Engineer: The target is a DUF768 domain-containing protein from Bradyrhizobium: MSTKVREFIDFWIENSIHAFDRIGAGGASQDVAELARRCIQMARDQGISERAINAEIGNLAEYIARELAAANKAETTRRQHEKGGRSEG

The starting nanobody, numbered sequentially along its chain, is: EVQLVESGGGLVQPGRSLTLSCAASGSGFSKYAMGWYRQAPGKQRELVAAIGSKHTFYADSVKGRFTISRDNAKNSIYLQMNSLRPEDTALYYCARIDLESDRYVYWGQGTQVTVSS

Folding the sequences together gives this model.
């Protein structure tokens, strides 16, 4: 089992996946296919194959989609909490 | 605009240690992933270690020997390099890593590390 692959993915997800309406530097796409392409390219630069990624986390695009959905849900919840804290109700 | 200033490089014997430092100017330091890259003569620049707010990543060749850390209050990152080997000889660059774009890695000028007996 390769801990390099897990460490790479955890780092990459933390620093590449964010809510779709976040104003981010660089204007990078949050499209799942484009995110997967960028992840694979950076992984390849580190000697990590797409096959090794899939062995560690399963289908990469599905993994990214879940992480993106989680980020968007967290952002929606945060906004609702912020509004609830300022409104009567 | 960000400016990155590396220091701590030098000539050391195999098996010894060095600590590299990088000071960044500008605001918002804690928001960015930071890293150390290196480039040996005739080779491509490669990522050595990276650090976000929570996760780190290391190249296989340095894992277990090198440790990246950050101090957000000082706008700085560090690379503790232990058990140095001749193949670690390279120009080491501090970098701000912008994984949200294809090309926005900001580099320092580099600090030379030479490991030789």
């Amino acid at each position: 089992m390769s801990t390099k692959v897990r460490e790479f993915i955890d780092f990459w997800i933390e620093n590449s996946i964010h809510a779709f309406d976040r104003i981010g530097a660089g204007g990078a796409s949050q499209d799942v296919a484009e995110l997967a392409r960028r992840c694979i390219q950076m992984a390849r630069d580190q000697g990590i194959s797409e096959r090794a990624i899939n062995a560690e986390i399963g289908n990469l695009a599905e993994y990214i989609a879940r992480e993106l959905a989680a980020a968007n849900k967290a952002e929606t919840t945060r906004r609702q909490h912020e509004k609830g804290g300022r409104s009567e109700g | 605009e960000v400016q990155l200033v590396e220091s701590g490089g030098g000539l050391v014997q195999p098996g010894r240690s060095l600590t590299l430092s990088c000071a960044a100017s500008g605001s918002g330091f804690s928001k960015y992933a930071m890293g150390w890259y290196r480039q040996a003569p005739g080779k491509q620049r490669e990522l050595v270690a990276a650090i976000g707010s929570k996760h780190t990543f290391y190249a296989d060749s340095v894992k277990g020997r090198f440790t990246i850390s950050r101090d957000n209050a000082k706008n700085s990152i560090y690379l503790q390099m232990n058990s140095l080997r001749p193949e670690d000889t390279a120009l080491y660059y501090c970098a701000r890593i912008d994984l949200e774009s294809d090309r926005y890695v900001y580099w320092g000028q580099g600090t030379q590390v030479t490991v030789s007996s």

Analyst: Every structure and effect on binding here is computed rather than measured.

Engineer: Could you give me your best estimate of whether E100P in the binder strengthens, weakens or preserves binding?

Analyst: Preserves it, by this prediction. In CDR3, the glutamate hydrogen-bonds to target H18 and forms a salt bridge with target R22. Proline gives up both but still rests against H18, while binder L99 gains contact with target S16, which may compensate. The starting design remains our reference.

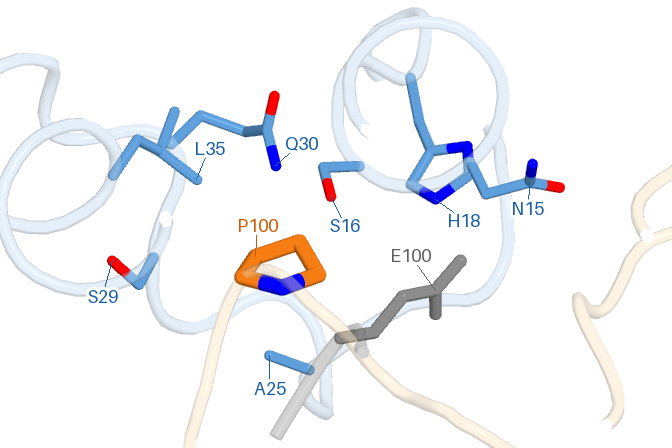
E100P with target residues including S16 and H18; the old side chain is gray, the new one orange and the target's residues blue. Each close-up shows one of several predicted models, with close polar atoms joined by dashes; the text goes by what most predictions agree on, which may be fewer bonds.

Engineer: What would you expect if K31L were applied to the reference?

Analyst: Expect roughly unchanged binding. This CDR1 lysine has no lasting contact with the target. Leucine reaches target G24, but touching a glycine apparently adds little, and the change is not kept.

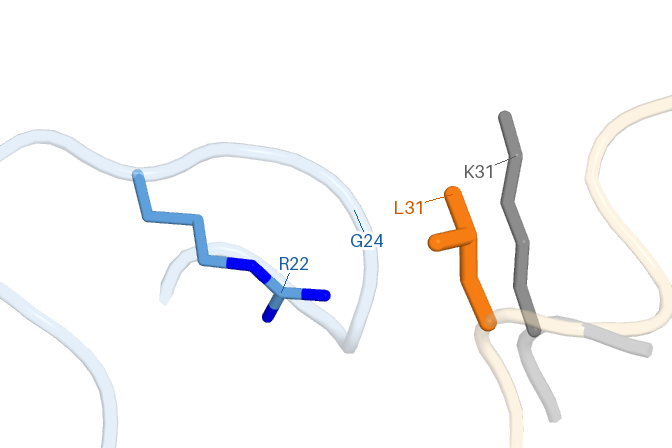
K31L beside target R22 and G24.

Engineer: What's the verdict on S53R/F57A/E100D?

Analyst: Unfavourable, with weaker predicted binding, and the binder can no longer be placed reliably. In the reference's CDR2, S53 hydrogen-bonds to target E14, and F57 lies against target K4, E7, F8, F11, Q46 and I48. Alanine removes that ring, while aspartate shortens the side chain reaching target H18 and R22. Losing the ring is a plausible cause, but this step doesn't isolate it.

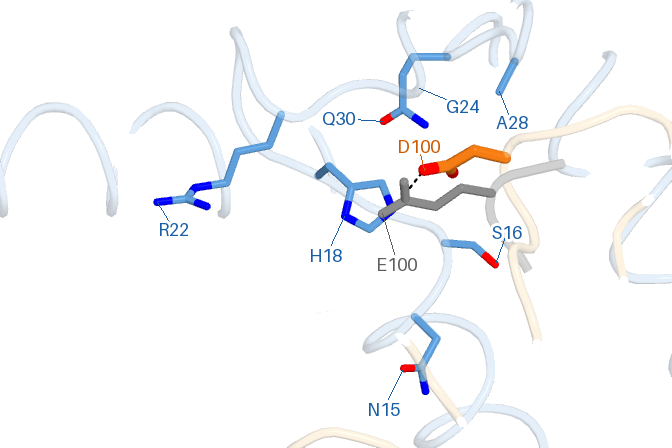
E100D with target residues including H18 and R22.

Engineer: How's binding affected by A50I/I51V/L99E?

Analyst: Negatively, in the prediction, with no dependable binding arrangement. Originally, A50 in CDR2 sits against target F11, its neighbour I51 grazes that ring, and L99 in CDR3 contacts target F11, N15 and M42. Extra bulk at 50 or a charge beside those nonpolar groups could each be responsible. The reference stands.

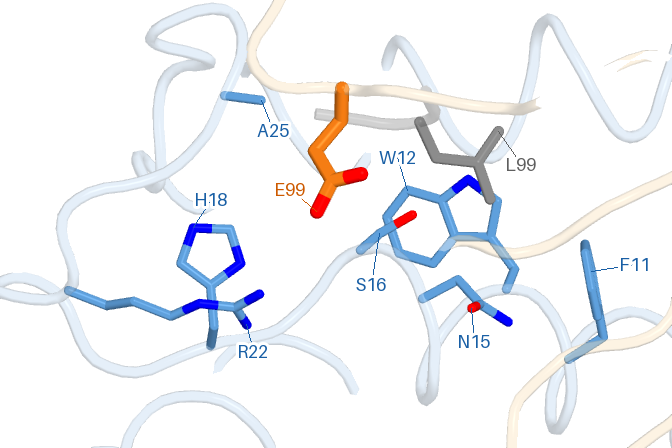
L99E laid onto the earlier design's pose, near target F11, W12, N15 and S16.

Engineer: Before I put G52V on the order sheet, does it hurt binding?

Analyst: Yes, predicted binding suffers badly. This CDR2 glycine lies just within reach of target F11, E14 and N15, and with valine no convincing complex forms. There is probably too little room for a branched side chain, or the loop needs a backbone shape that glycine adopts easily.

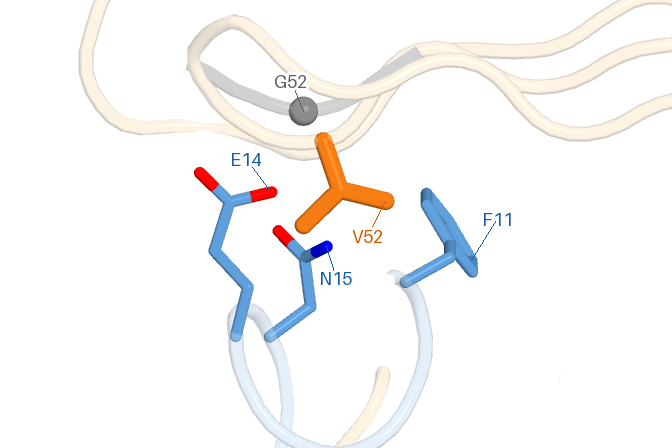
G52V laid onto the earlier design's pose, beside target F11, E14 and N15.

Engineer: What would you expect I51F to do to binding strength, if anything?

Analyst: I'd expect it to weaken binding greatly. The CDR2 isoleucine only brushes target F11, yet phenylalanine leaves the binder's placement uncertain. That slight contact doesn't explain so large a loss. We still hold the starting design.

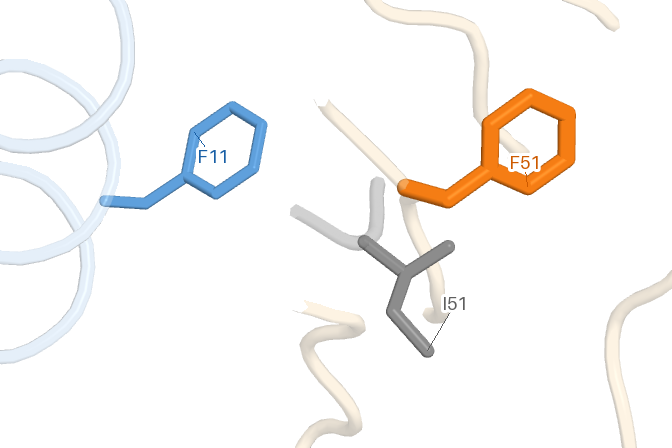
I51F beside target F11.

Engineer: What's your best estimate for S53K/E100P/Y104P: stronger, weaker or preserved binding?

Analyst: Stronger, by this prediction, so it becomes the reference. Binder K53 keeps the backbone hydrogen bond to target E14 but loses serine's additional one. Binder P100 trades target H18 and R22 for contact with G26 and G27 and a backbone hydrogen bond to R38. Position 104, also in CDR3, has no regular partner before or after. Prolines restrict the backbone and may set the loop in a useful shape, but E100P alone is neutral, so the credit belongs to the combination.

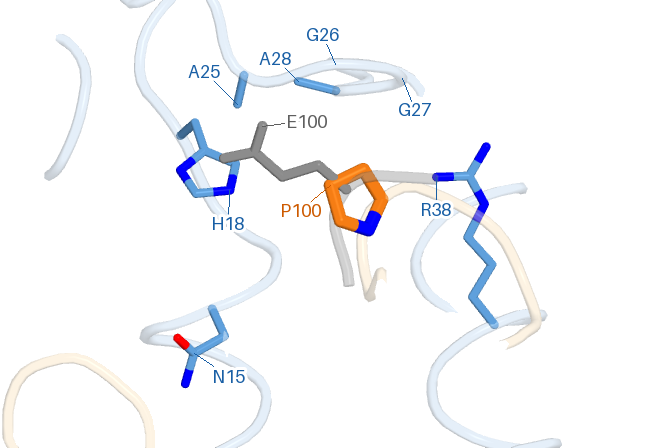
E100P with target residues including G26, G27 and R38.

Engineer: What would you expect if A33K were applied to this new reference?

Analyst: Expect much weaker binding. The small CDR1 alanine fits against target F11 and N15, and the lysine variant finds no credible fit. A long, charged side chain probably crowds that spot, and would be costly to bury beside an aromatic ring.

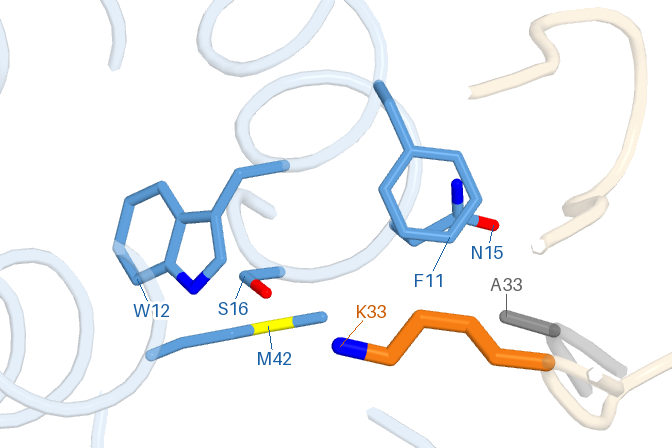
A33K with target residues including F11 and N15.

Engineer: What's the verdict on H55Y/F57Y/L99F?

Analyst: Unfavourable, with weaker modelled binding. In CDR2, Y55 keeps histidine's contacts with target D10, F11 and E14, but retains only the backbone hydrogen bond to E14. Binder Y57 gains a hydrogen bond to target Q46 and loses target K4. In CDR3, F99 adds target W12, and P100 reaches target S16. The larger rings may fit less comfortably despite the new contacts, though none can be blamed individually.

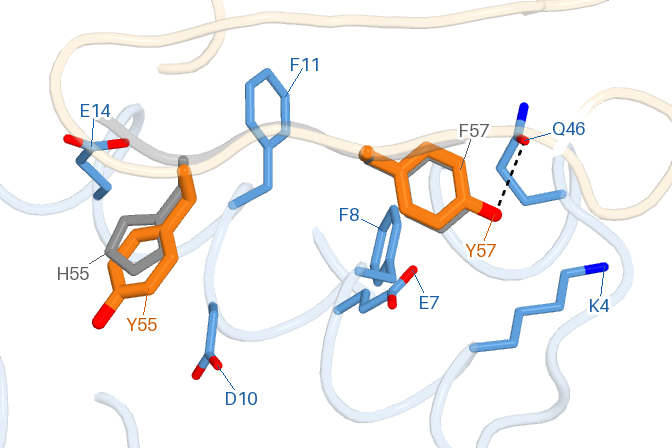
F57Y and H55Y with target residues including K4, F11, E14 and Q46.

Engineer: How's binding affected by K31L on the current reference?

Analyst: It isn't, really, in the prediction. Here neither lysine nor leucine holds a contact with the target. The swap is neutral in both backgrounds, suggesting this CDR1 side chain contributes little. Lysine stays.

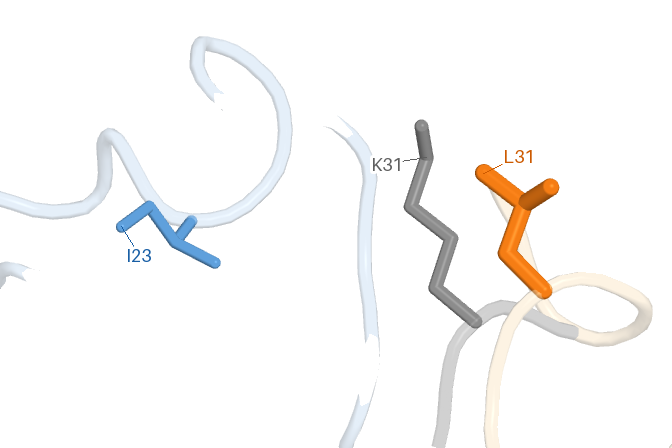
K31L near target I23.

Engineer: Before I order P100L, does it hurt binding?

Analyst: No, it's predicted to be essentially neutral. Leucine keeps target G26 and the backbone hydrogen bond to target R38. It loses target G27 but picks up H18 and A28, with a hydrogen bond between its backbone and A28's. Those gains may be offset by giving up proline's rigidity. The reference keeps P100.

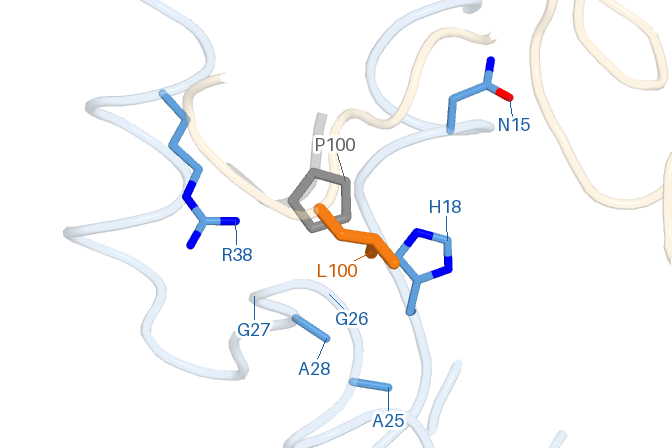
P100L with target residues including H18, G26, A28 and R38.

Engineer: What would you expect A50M/I51F/F57L to do to binding?

Analyst: Probably weaken it, going by the prediction. Binder M50 reaches target M42 as well as F11, but binder L99 loses M42, so the two may compete for it. Binder L57 keeps target E7, F8 and F11 while losing K4 and Q46, and binder K53 gains packing against target E14. Binder F51 still only skims target F11. The complex stays defined here, unlike with I51F alone, so that change's effect seems to depend on its neighbours.

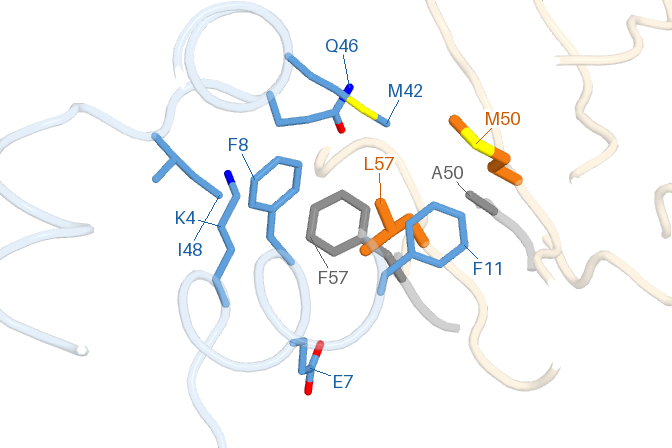
F57L and A50M with target residues including F8, F11, M42 and Q46.

Engineer: By your best estimate, does F57A alone strengthen, weaken or preserve binding?

Analyst: Weakens it severely, by this prediction. The phenylalanine spans target K4, E7, F8, F11 and Q46, and without it the binder has no well-defined position. A methyl group presumably cannot replace a broad ring lying against two target aromatics. This supports the earlier suspicion about S53R/F57A/E100D.

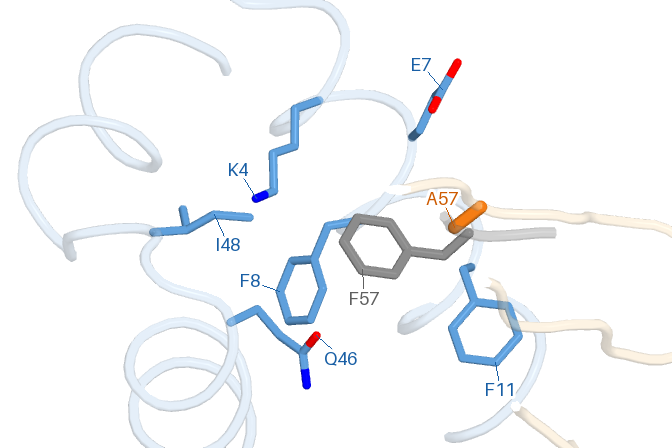
F57A with target residues including K4, E7, F8, F11 and Q46.

Engineer: What would you expect if G52P were applied?

Analyst: Expect far weaker binding. Glycine's light approach to target F11, E14 and N15 gives way to an uncertain complex, as with valine. Both replacements add bulk and limit backbone angles, so either effect could account for the loss.

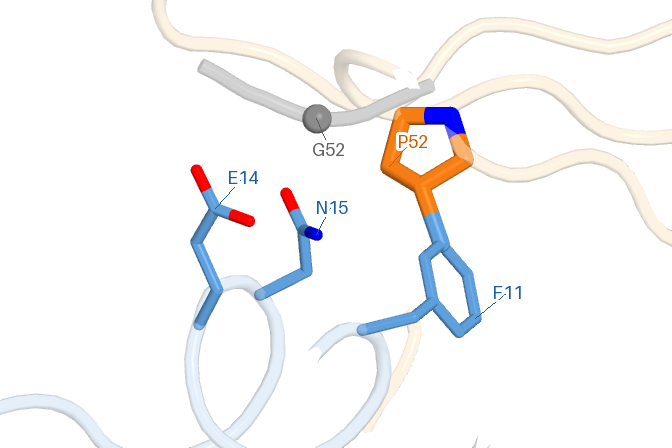
G52P beside target F11, E14 and N15.

Engineer: What's the verdict on R103E?

Analyst: Favourable: predicted binding improves, and this becomes the reference. Neither residue at this CDR3 position engages the target consistently. Nearby, though, binder L99 gains a backbone hydrogen bond to target H18, and binder P100 settles against target S16 and L35. The charge reversal may act indirectly, by altering how the loop sits.

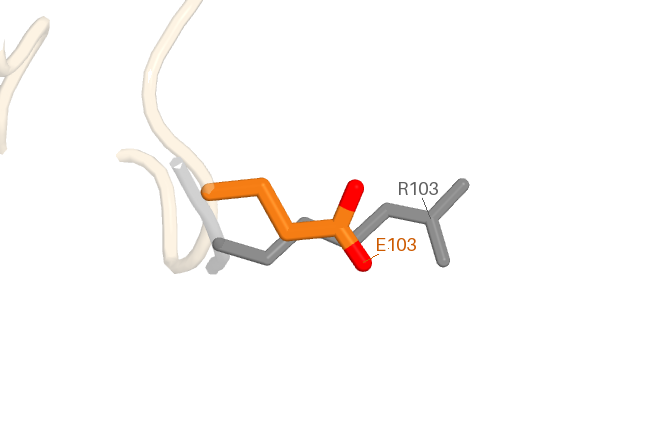
R103E, with no target residue near enough to draw.

Engineer: How's binding affected by V105D?

Analyst: Positively, as computed, so it joins the reference. This CDR3 position makes no stable target contact as valine or aspartate, so contacts don't explain the gain. Like R103E, it makes the loop more negative, which might suit the region around target R38, but that is an inference.

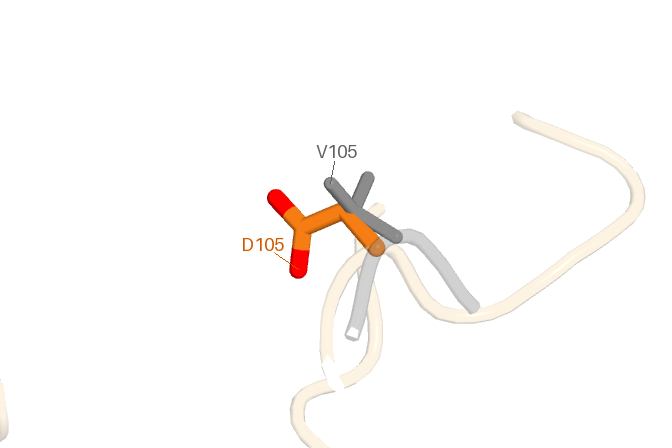
V105D, with no target residue close enough to show.

Engineer: Before I put I51N/L99Y/P100L on the order sheet, does it hurt binding?

Analyst: Yes, modelled binding suffers, and the binder shifts on the target. By now, binder L99 nestles among target F11, W12, N15, S16 and M42. Tyrosine keeps only N15 of those, leans on target H18, and moves its backbone hydrogen bond from H18 to R38. Binder L100 trades packing against target S16, L35 and R38 for A28, while N51 remains marginal. Binder D102 gains hydrogen bonds to target W12 and S16 and touches M42. Losing L99's nonpolar fit could be the cause, though the changes aren't separated. None is kept.

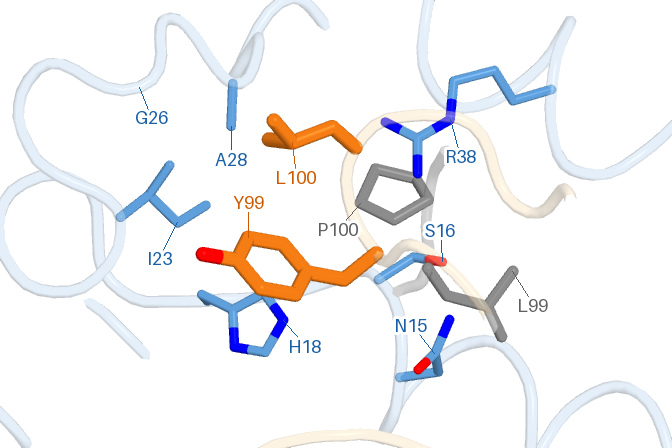
L99Y and P100L with target residues including N15, H18, A28 and R38.

Engineer: What would you expect K53F/H55N/D98Q to do to binding strength, if anything?

Analyst: I'd expect it to weaken binding. Positions 53 and 55 keep their backbone hydrogen bonds to target E14, and N55 adds packing and another hydrogen bond there. Binder framework residue L47 gains target Q46, while position 98 in CDR3 has no steady partner either way. However, binder D102 loses the salt bridge it makes with target R38 in the reference. That may outweigh the gains, though which change causes it is unclear.

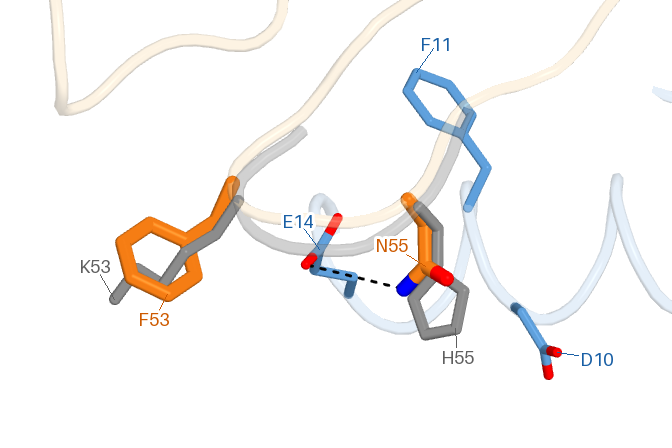
H55N and K53F beside target D10, F11 and E14.

Engineer: Which design comes out best overall?

Analyst: The one carrying S53K/E100P/R103E/Y104P/V105D. Its predicted binding is far better than the starting design's, with moderate confidence in the modelled interface.

Its sequence is: EVQLVESGGGLVQPGRSLTLSCAASGSGFSKYAMGWYRQAPGKQRELVAAIGKKHTFYADSVKGRFTISRDNAKNSIYLQMNSLRPEDTALYYCARIDLPSDEPDYWGQGTQVTVSS

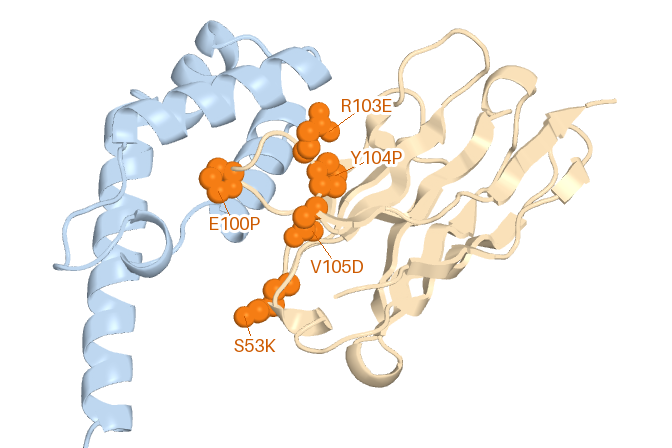
The whole final complex, with the target pale blue, the binder pale orange and side chains that differ from the start as orange spheres.

Engineer: So what does this target want from a binder?

Analyst: The predictions favour a close nonpolar fit around F11 on the target's helical surface. That means phenylalanine at binder position 57, alanine at 33 and glycine at 52. Leucine at 99 and alanine at 50 also look preferable, though they change only in combinations.

Polar contacts surround that core. Binder residues 53 to 55 make backbone hydrogen bonds to target E14, and binder framework residues D60 and K63 form salt bridges with target K4 and E7. In CDR3, P100 and D102 engage target R38. The predictions also favour acidic residues at 103 and 105, despite their lack of direct contact, and K53, P100 and P104 as a set.

They disfavour stripping the ring from 57, putting lysine at 33, adding bulk at 52 or introducing phenylalanine alone at 51. Extra contacts by themselves don't reliably improve predicted binding, especially when they come at the expense of those made by binder F57, L99 or D102.